# Minibinder design for the saposin B-type domain of Proactivator polypeptide-like 1

The target was the saposin B-type domain of human Proactivator polypeptide-like 1.

Target sequence: EGALCQDCVRQVSRLQEAVRSNLTLADLNIQEQCESLGPGLAVLCKNYLFQFFVPADQALRLLPPQELCRKGGFCEELG

Starting binder sequence: QDVSDLSKEEIDKYIKELDKAQKETTSPIAKILIIFLKVVLGAYSPEDRELLKEIAKKYKGNEEYRNLIALTVIKIALAN

Co-folded model of the target and the binder:
Amino acid sequence: EGALCQDCVRQVSRLQEAVRSNLTLADLNIQEQCESLGPGLAVLCKNYLFQFFVPADQALRLLPPQELCRKGGFCEELG
Amino acid sequence: QDVSDLSKEEIDKYIKELDKAQKETTSPIAKILIIFLKVVLGAYSPEDRELLKEIAKKYKGNEEYRNLIALTVIKIALAN
Repeated sequence: EGALCQDCVRQVSRLQEAVRSNLTLADLNIQEQCESLGPGLAVLCKNYLFQFFVPADQALRLLPPQELCRKGGFCEELG
Repeated sequence: QDVSDLSKEEIDKYIKELDKAQKETTSPIAKILIIFLKVVLGAYSPEDRELLKEIAKKYKGNEEYRNLIALTVIKIALAN
């Protein structure tokens, strides 16, 4: 609906495109940010953020951004 | 994969650590990362989703936050 929904759809679409291009969250300096969570959580954070861009994730390849944003709560449900 | 390699005890420990860190942090990036990890471990809540939406509104001009938020939205959608 409003700006939040439209921004979500744009952001999700850009992320799907980045995954197809093998861009990783490491390019976003995420390793340093993971350290802010403390030693135990930093390891968990780095493991899951680095590995999440594996191309086999079906939602990242097959579901439209509008549907993802609706199910994620950023857009209104259709009914 | 990596989550399936964790025991129940390890998952419960991480959830407790995530809840504590969520209360203590003032960093918006850390708040997003905590929510993402809670979704990954199956422990997110509707309150976490509302917090994510508030962060998205407040920091919508920041590209790094936008990518992390989009990733977290996708994980929430898959959990539903």

All structures and effects on binding were computed predictions, not measurements.

## Helix 4 and the surrounding contacts

The first mutant combined V40T in helix 2 with A70Y, L71I and A77V in helix 4; it was predicted to bind about as strongly as the starting design, which remained the running best. Binder Y70 kept alanine's contacts with target Q11 and V12, reached C8 and F74, and hydrogen-bonded to D7. Binder I71 traded target L15 for L25, while T40 and V77 kept their partners. Binder A56, V73 and I74 lost some packing, which may have offset the tyrosine's longer reach.

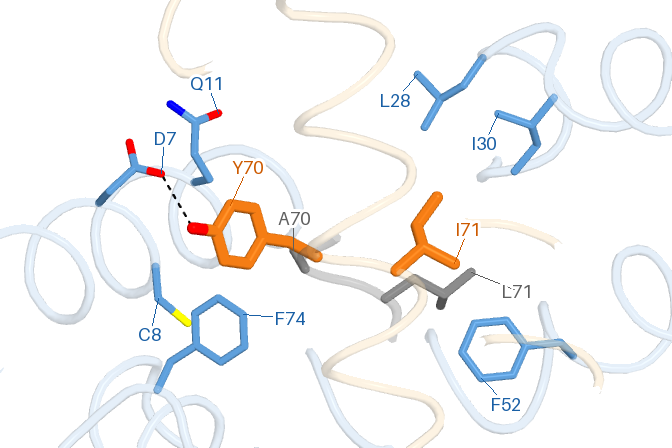
Binder edits A70Y and L71I, with old side chains in gray and new ones in orange, beside target residues in blue, including D7, Q11, F52 and F74. Throughout, dashed lines are the polar contacts of just the one model drawn; the text goes by what most predictions agree on, which may be fewer bonds.

The mutant with D2Y and L6W in the N-terminal loop and V73F and A77Q in helix 4 was expected to bind far less strongly and was dropped. It could not be placed reliably on the target, so its contacts were unknown. Binder V73 had rested against target C8 and F74, and A77 against target L68 and K71. Larger side chains may have crowded these sites, but no edit could be singled out.

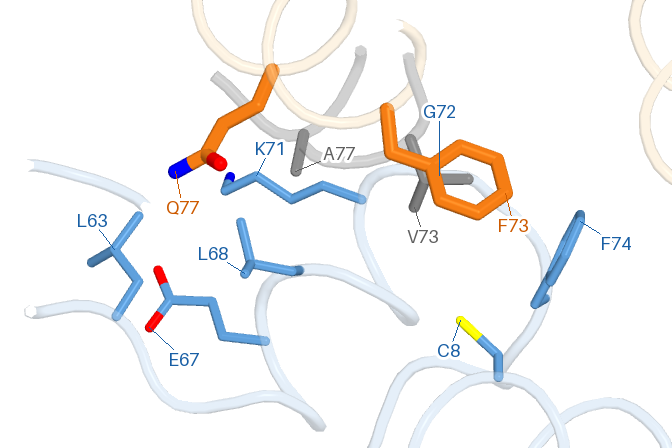
Binder edits V73F and A77Q with target C8, L68, K71 and F74.

Next came the binder carrying I29T in helix 2, which slightly outperformed the running best in predicted binding and replaced it. Both side chains lay against target Q33, and a small polar threonine plausibly suited that glutamine better. Elsewhere, binder L71 reached target F53, and binder V3 lost its backbone hydrogen bond to target Y48.

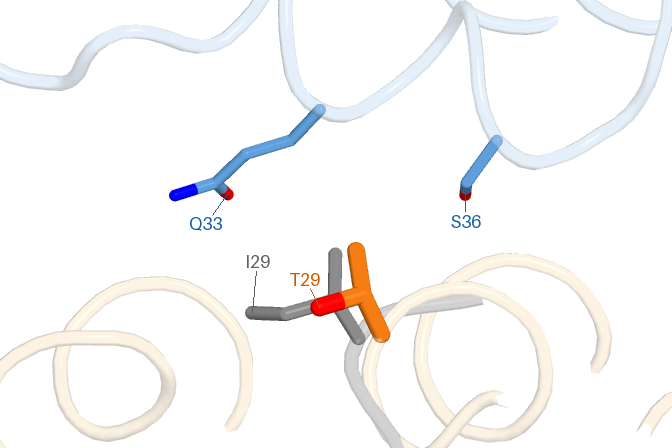
Binder edit I29T beside target Q33 and S36.

With L52I in helix 3, the modelled binder appeared to match the running best, and the edit was not kept. Either hydrophobic isomer touched target F74. Small shifts nearby, including a lost hydrogen bond from binder K53 to the backbone of target G73, had little net effect.

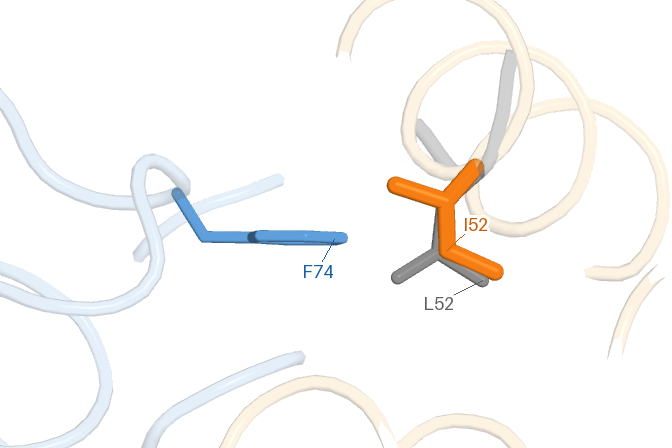
Binder edit L52I beside target F74.

## The surface around target L15 and F52

Binding was then assessed for L71I with K75A, both in helix 4; this mutant was predicted to bind more strongly and became the running best. Binder I71 kept target L15 and F52, gave up F53, and reached L25 and I30. Binder A75 still touched target F52, without placing lysine's charge beside the ring. Both edits plausibly suited this hydrophobic surface, but neither was tested alone, and L71I had also appeared in the neutral first mutant.

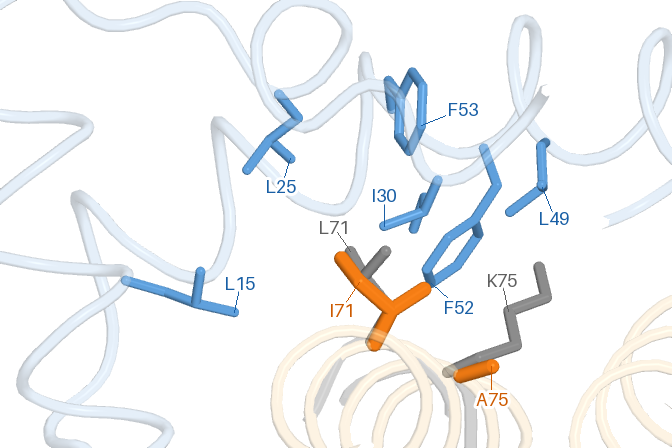
Binder edits L71I and K75A with target L15, L25, I30 and F52.

A mutant combining S4L, L52Y, I74M and the reversal I71L was computed to bind far less strongly and was discarded. In helix 4, binder L71 lost target L15 and L25, while M74 added target A59 and L68. Binder Y52 stayed on target F74, and binder L4, in the loop, met target N47. Poorer packing at position 71 or crowding by the longer side chains may have contributed, though these effects could not be separated.

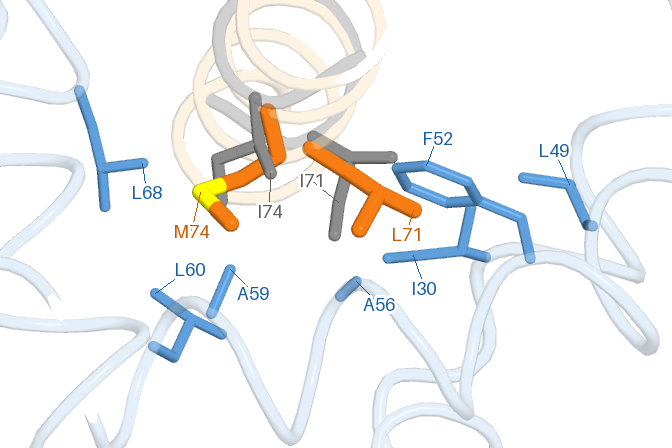
Binder edits I74M and I71L with target I30, F52, A56, A59, L60 and L68.

The next mutant carried A70V in helix 4 and roughly matched the running best in predicted binding, so alanine stayed. Valine kept the contact with target L15 and extended to Q11 and V12. As in the earlier mutant with tyrosine here, wider contact came with no clear benefit.

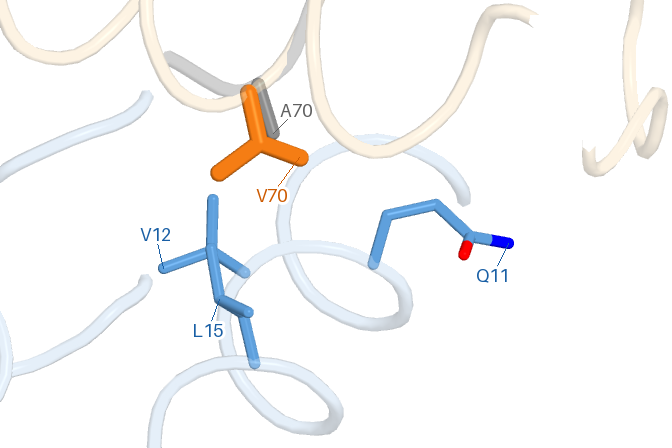
Binder edit A70V with target Q11, V12 and L15.

## Helix 1 and the start of helix 4

With A21L in helix 1, predicted binding appeared level with the running best, and the edit was set aside. Alanine had only grazed target L41, whereas leucine settled against target L37. The new hydrophobic pairing may have been balanced by losses elsewhere, including the contact between binder L37 and target L44.

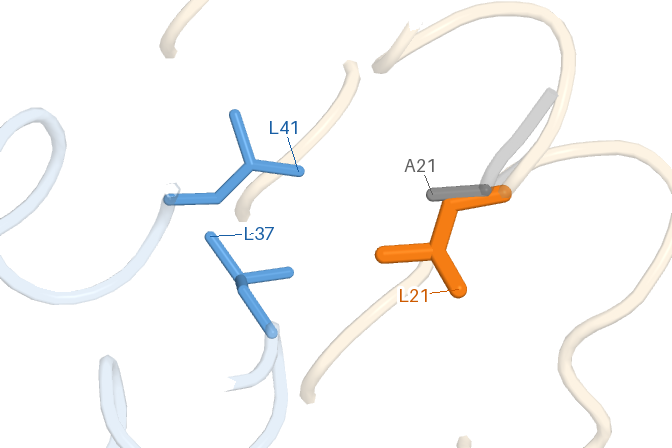
Binder edit A21L beside target L37 and L41.

E64I and R66A, early in helix 4, were assessed together; the mutant was predicted to bind less strongly than the running best and was dropped. Binder I64 made fuller contact with target Q33 than glutamate had. Binder A66 still touched target Q11, and the edit removed a positive charge near target R14. Both changes looked helpful, so these contacts did not explain the result. This polar patch may simply have favored polar partners.

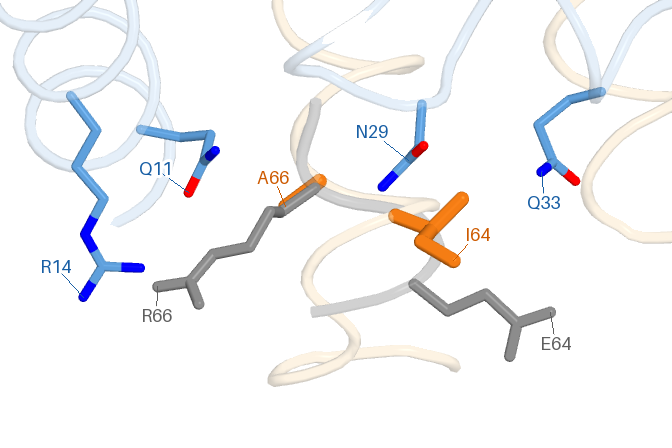
Binder edits R66A and E64I with target Q11, R14, N29 and Q33.

The mutant with D2K in the loop and E63Q in helix 4 was expected to bind about as strongly as the running best and was not adopted. Neither acidic residue had held a lasting contact in that design. Binder K2 hydrogen-bonded to target Q51 through its backbone, which requires no particular side chain, and Q63 only brushed target Q11 and R14.

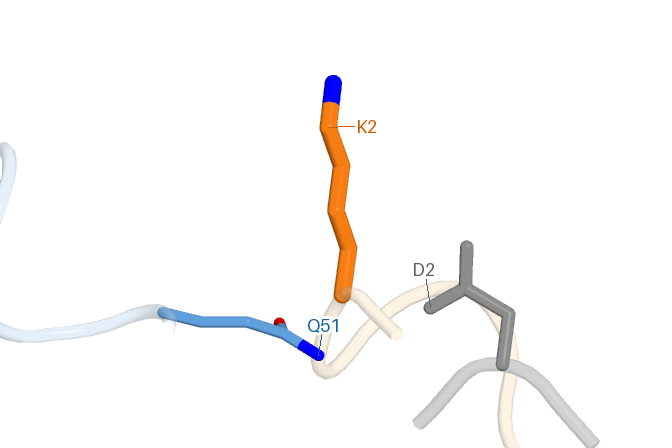
Binder edit D2K near target Q51, with the old binder overlaid on the new pose.

Another mutant carried Y14L in helix 1 and K57R in helix 3, and it too matched the running best in computed binding. Neither edit was kept. Binder position 14 stayed against target L44, and position 57 against target L4. Leucine preserved a hydrophobic surface and arginine a long, positively charged side chain, which may explain the tolerance. A new salt bridge between binder E63 and target R14 brought no evident gain.

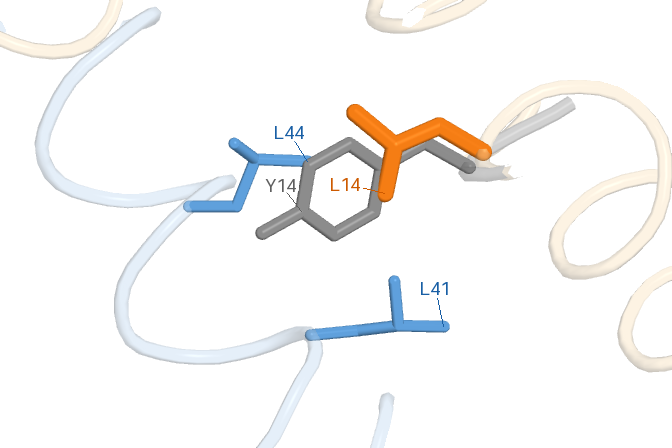
Binder edit Y14L beside target L41 and L44.

## Helix 2 and target Y48

With L41Y in helix 2, the binder was predicted to underperform the running best, so leucine stayed. Tyrosine kept the contact with target Y48 and added L44, but binder L6 and L37 lost their respective contacts with those residues. The ring may have displaced its neighbors, or its hydroxyl may have been poorly suited to this largely hydrophobic patch.

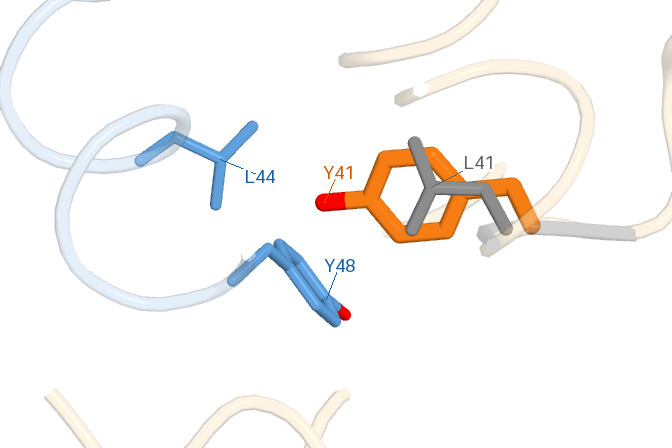
Binder edit L41Y beside target L44 and Y48.

Binding was next assessed for F36Q with L52I; the modelled mutant bound slightly less strongly than the running best and was set aside. Binder F36, in helix 2, had lain against target Y48, L49 and F52, whereas glutamine only skimmed L49. Binder I52 kept target F74. Since L52I alone had been neutral in an earlier design, the lost aromatic packing was the likelier cause.

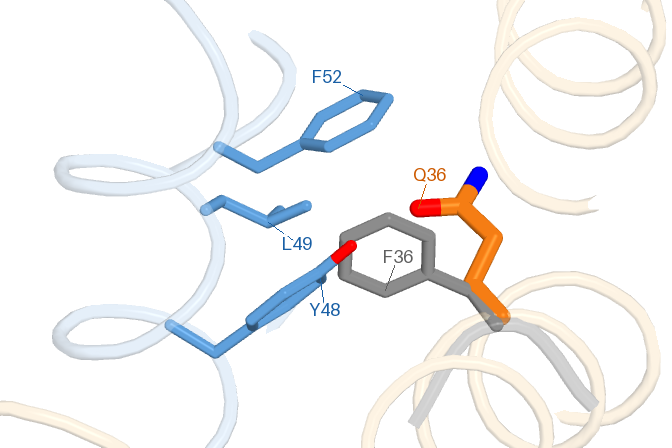
Binder edit F36Q with target Y48, L49 and F52.

The V40W mutant, by prediction, probably bound less strongly and was not kept. Valine in helix 2 had touched target Y48, and tryptophan reached L44 as well. Binder V3 and L6 both lost target Y48, suggesting that the bulky ring competed with the N-terminal loop for space.

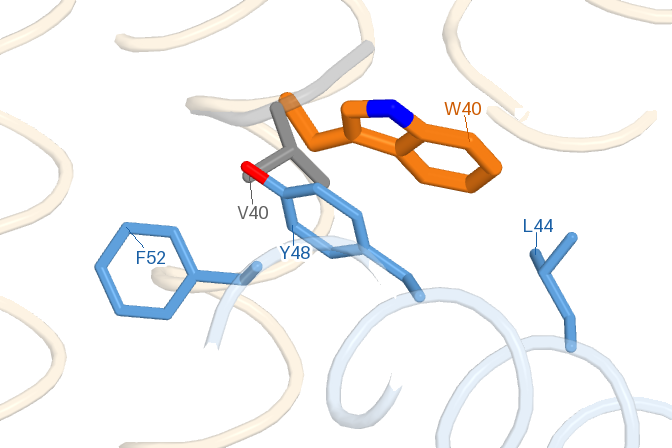
Binder edit V40W with target L44, Y48 and F52.

Then came the binder carrying D2K, I15V, L41F and I55L, which outperformed the running best in predicted binding and took its place. Binder F41 added target L44 to leucine's contact with Y48, as tyrosine had, and binder L6 and L37 lost the same contacts as before. This hinted that tyrosine's hydroxyl, more than its size, had been the difficulty. Binder K2 only grazed target Y48 and Q51, while V15 in helix 1 and L55 in helix 3 had no persistent target contact. They could still have acted indirectly, so the gain could not be assigned to L41F alone.

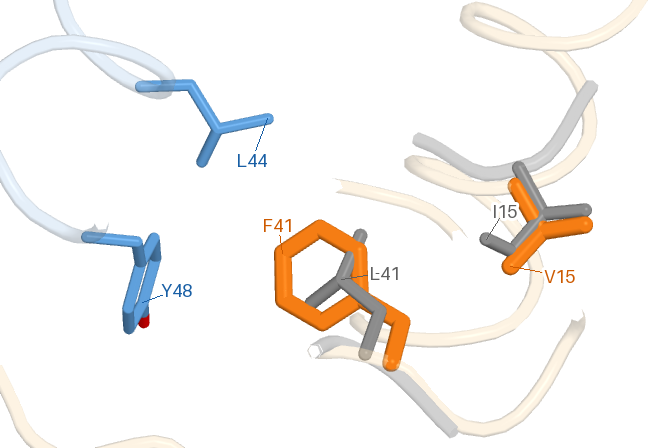
Binder edits L41F and I15V with target L44 and Y48.

## The whole interface

The overall best design carried D2K, I15V, I29T, L41F, I55L, L71I and K75A. It was predicted to bind far more strongly than the starting design, with a confidently modelled interface.

Final binder sequence: QKVSDLSKEEIDKYVKELDKAQKETTSPTAKILIIFLKVVFGAYSPEDRELLKELAKKYKGNEEYRNLIAITVIAIALAN

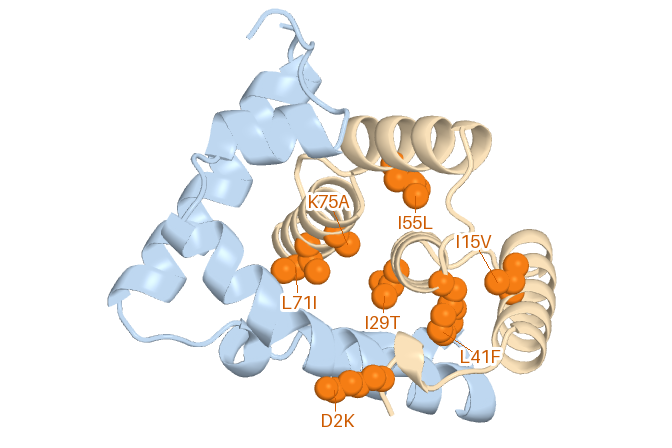
The final complex, with the target in pale blue, the binder in pale orange and the side chains that differ from the start as orange spheres.

The predictions favored a broad hydrophobic face built mainly on helices 2 and 4. In helix 2, aromatic F36 and F41 and a compact V40 covered the region around target Y48, with binder L33 and L37 against target C45. In helix 4, branched I71 met target L15, L25, I30 and F52, while I74, a small A75 and L78 also gathered around target F52. Binder L52, A56, I69 and V73 supplied aliphatic packing around target F74. Support for F41, I71 and A75 came only from combined edits.

At the polar margins, the predictions favored threonine at binder position 29, beside target Q33, and keeping E64 and R66, which in the best design hydrogen-bonded to target Q33 and Q11, respectively.

They argued against tyrosine at binder position 41, against making 64 and 66 nonpolar together, mildly against glutamine at 36, and probably against tryptophan at 40. The largest predicted losses came from combinations that altered both the N-terminal loop and the closely packed face of helix 4. Extra contact alone, as at binder positions 21 and 70, was not enough to improve predicted binding.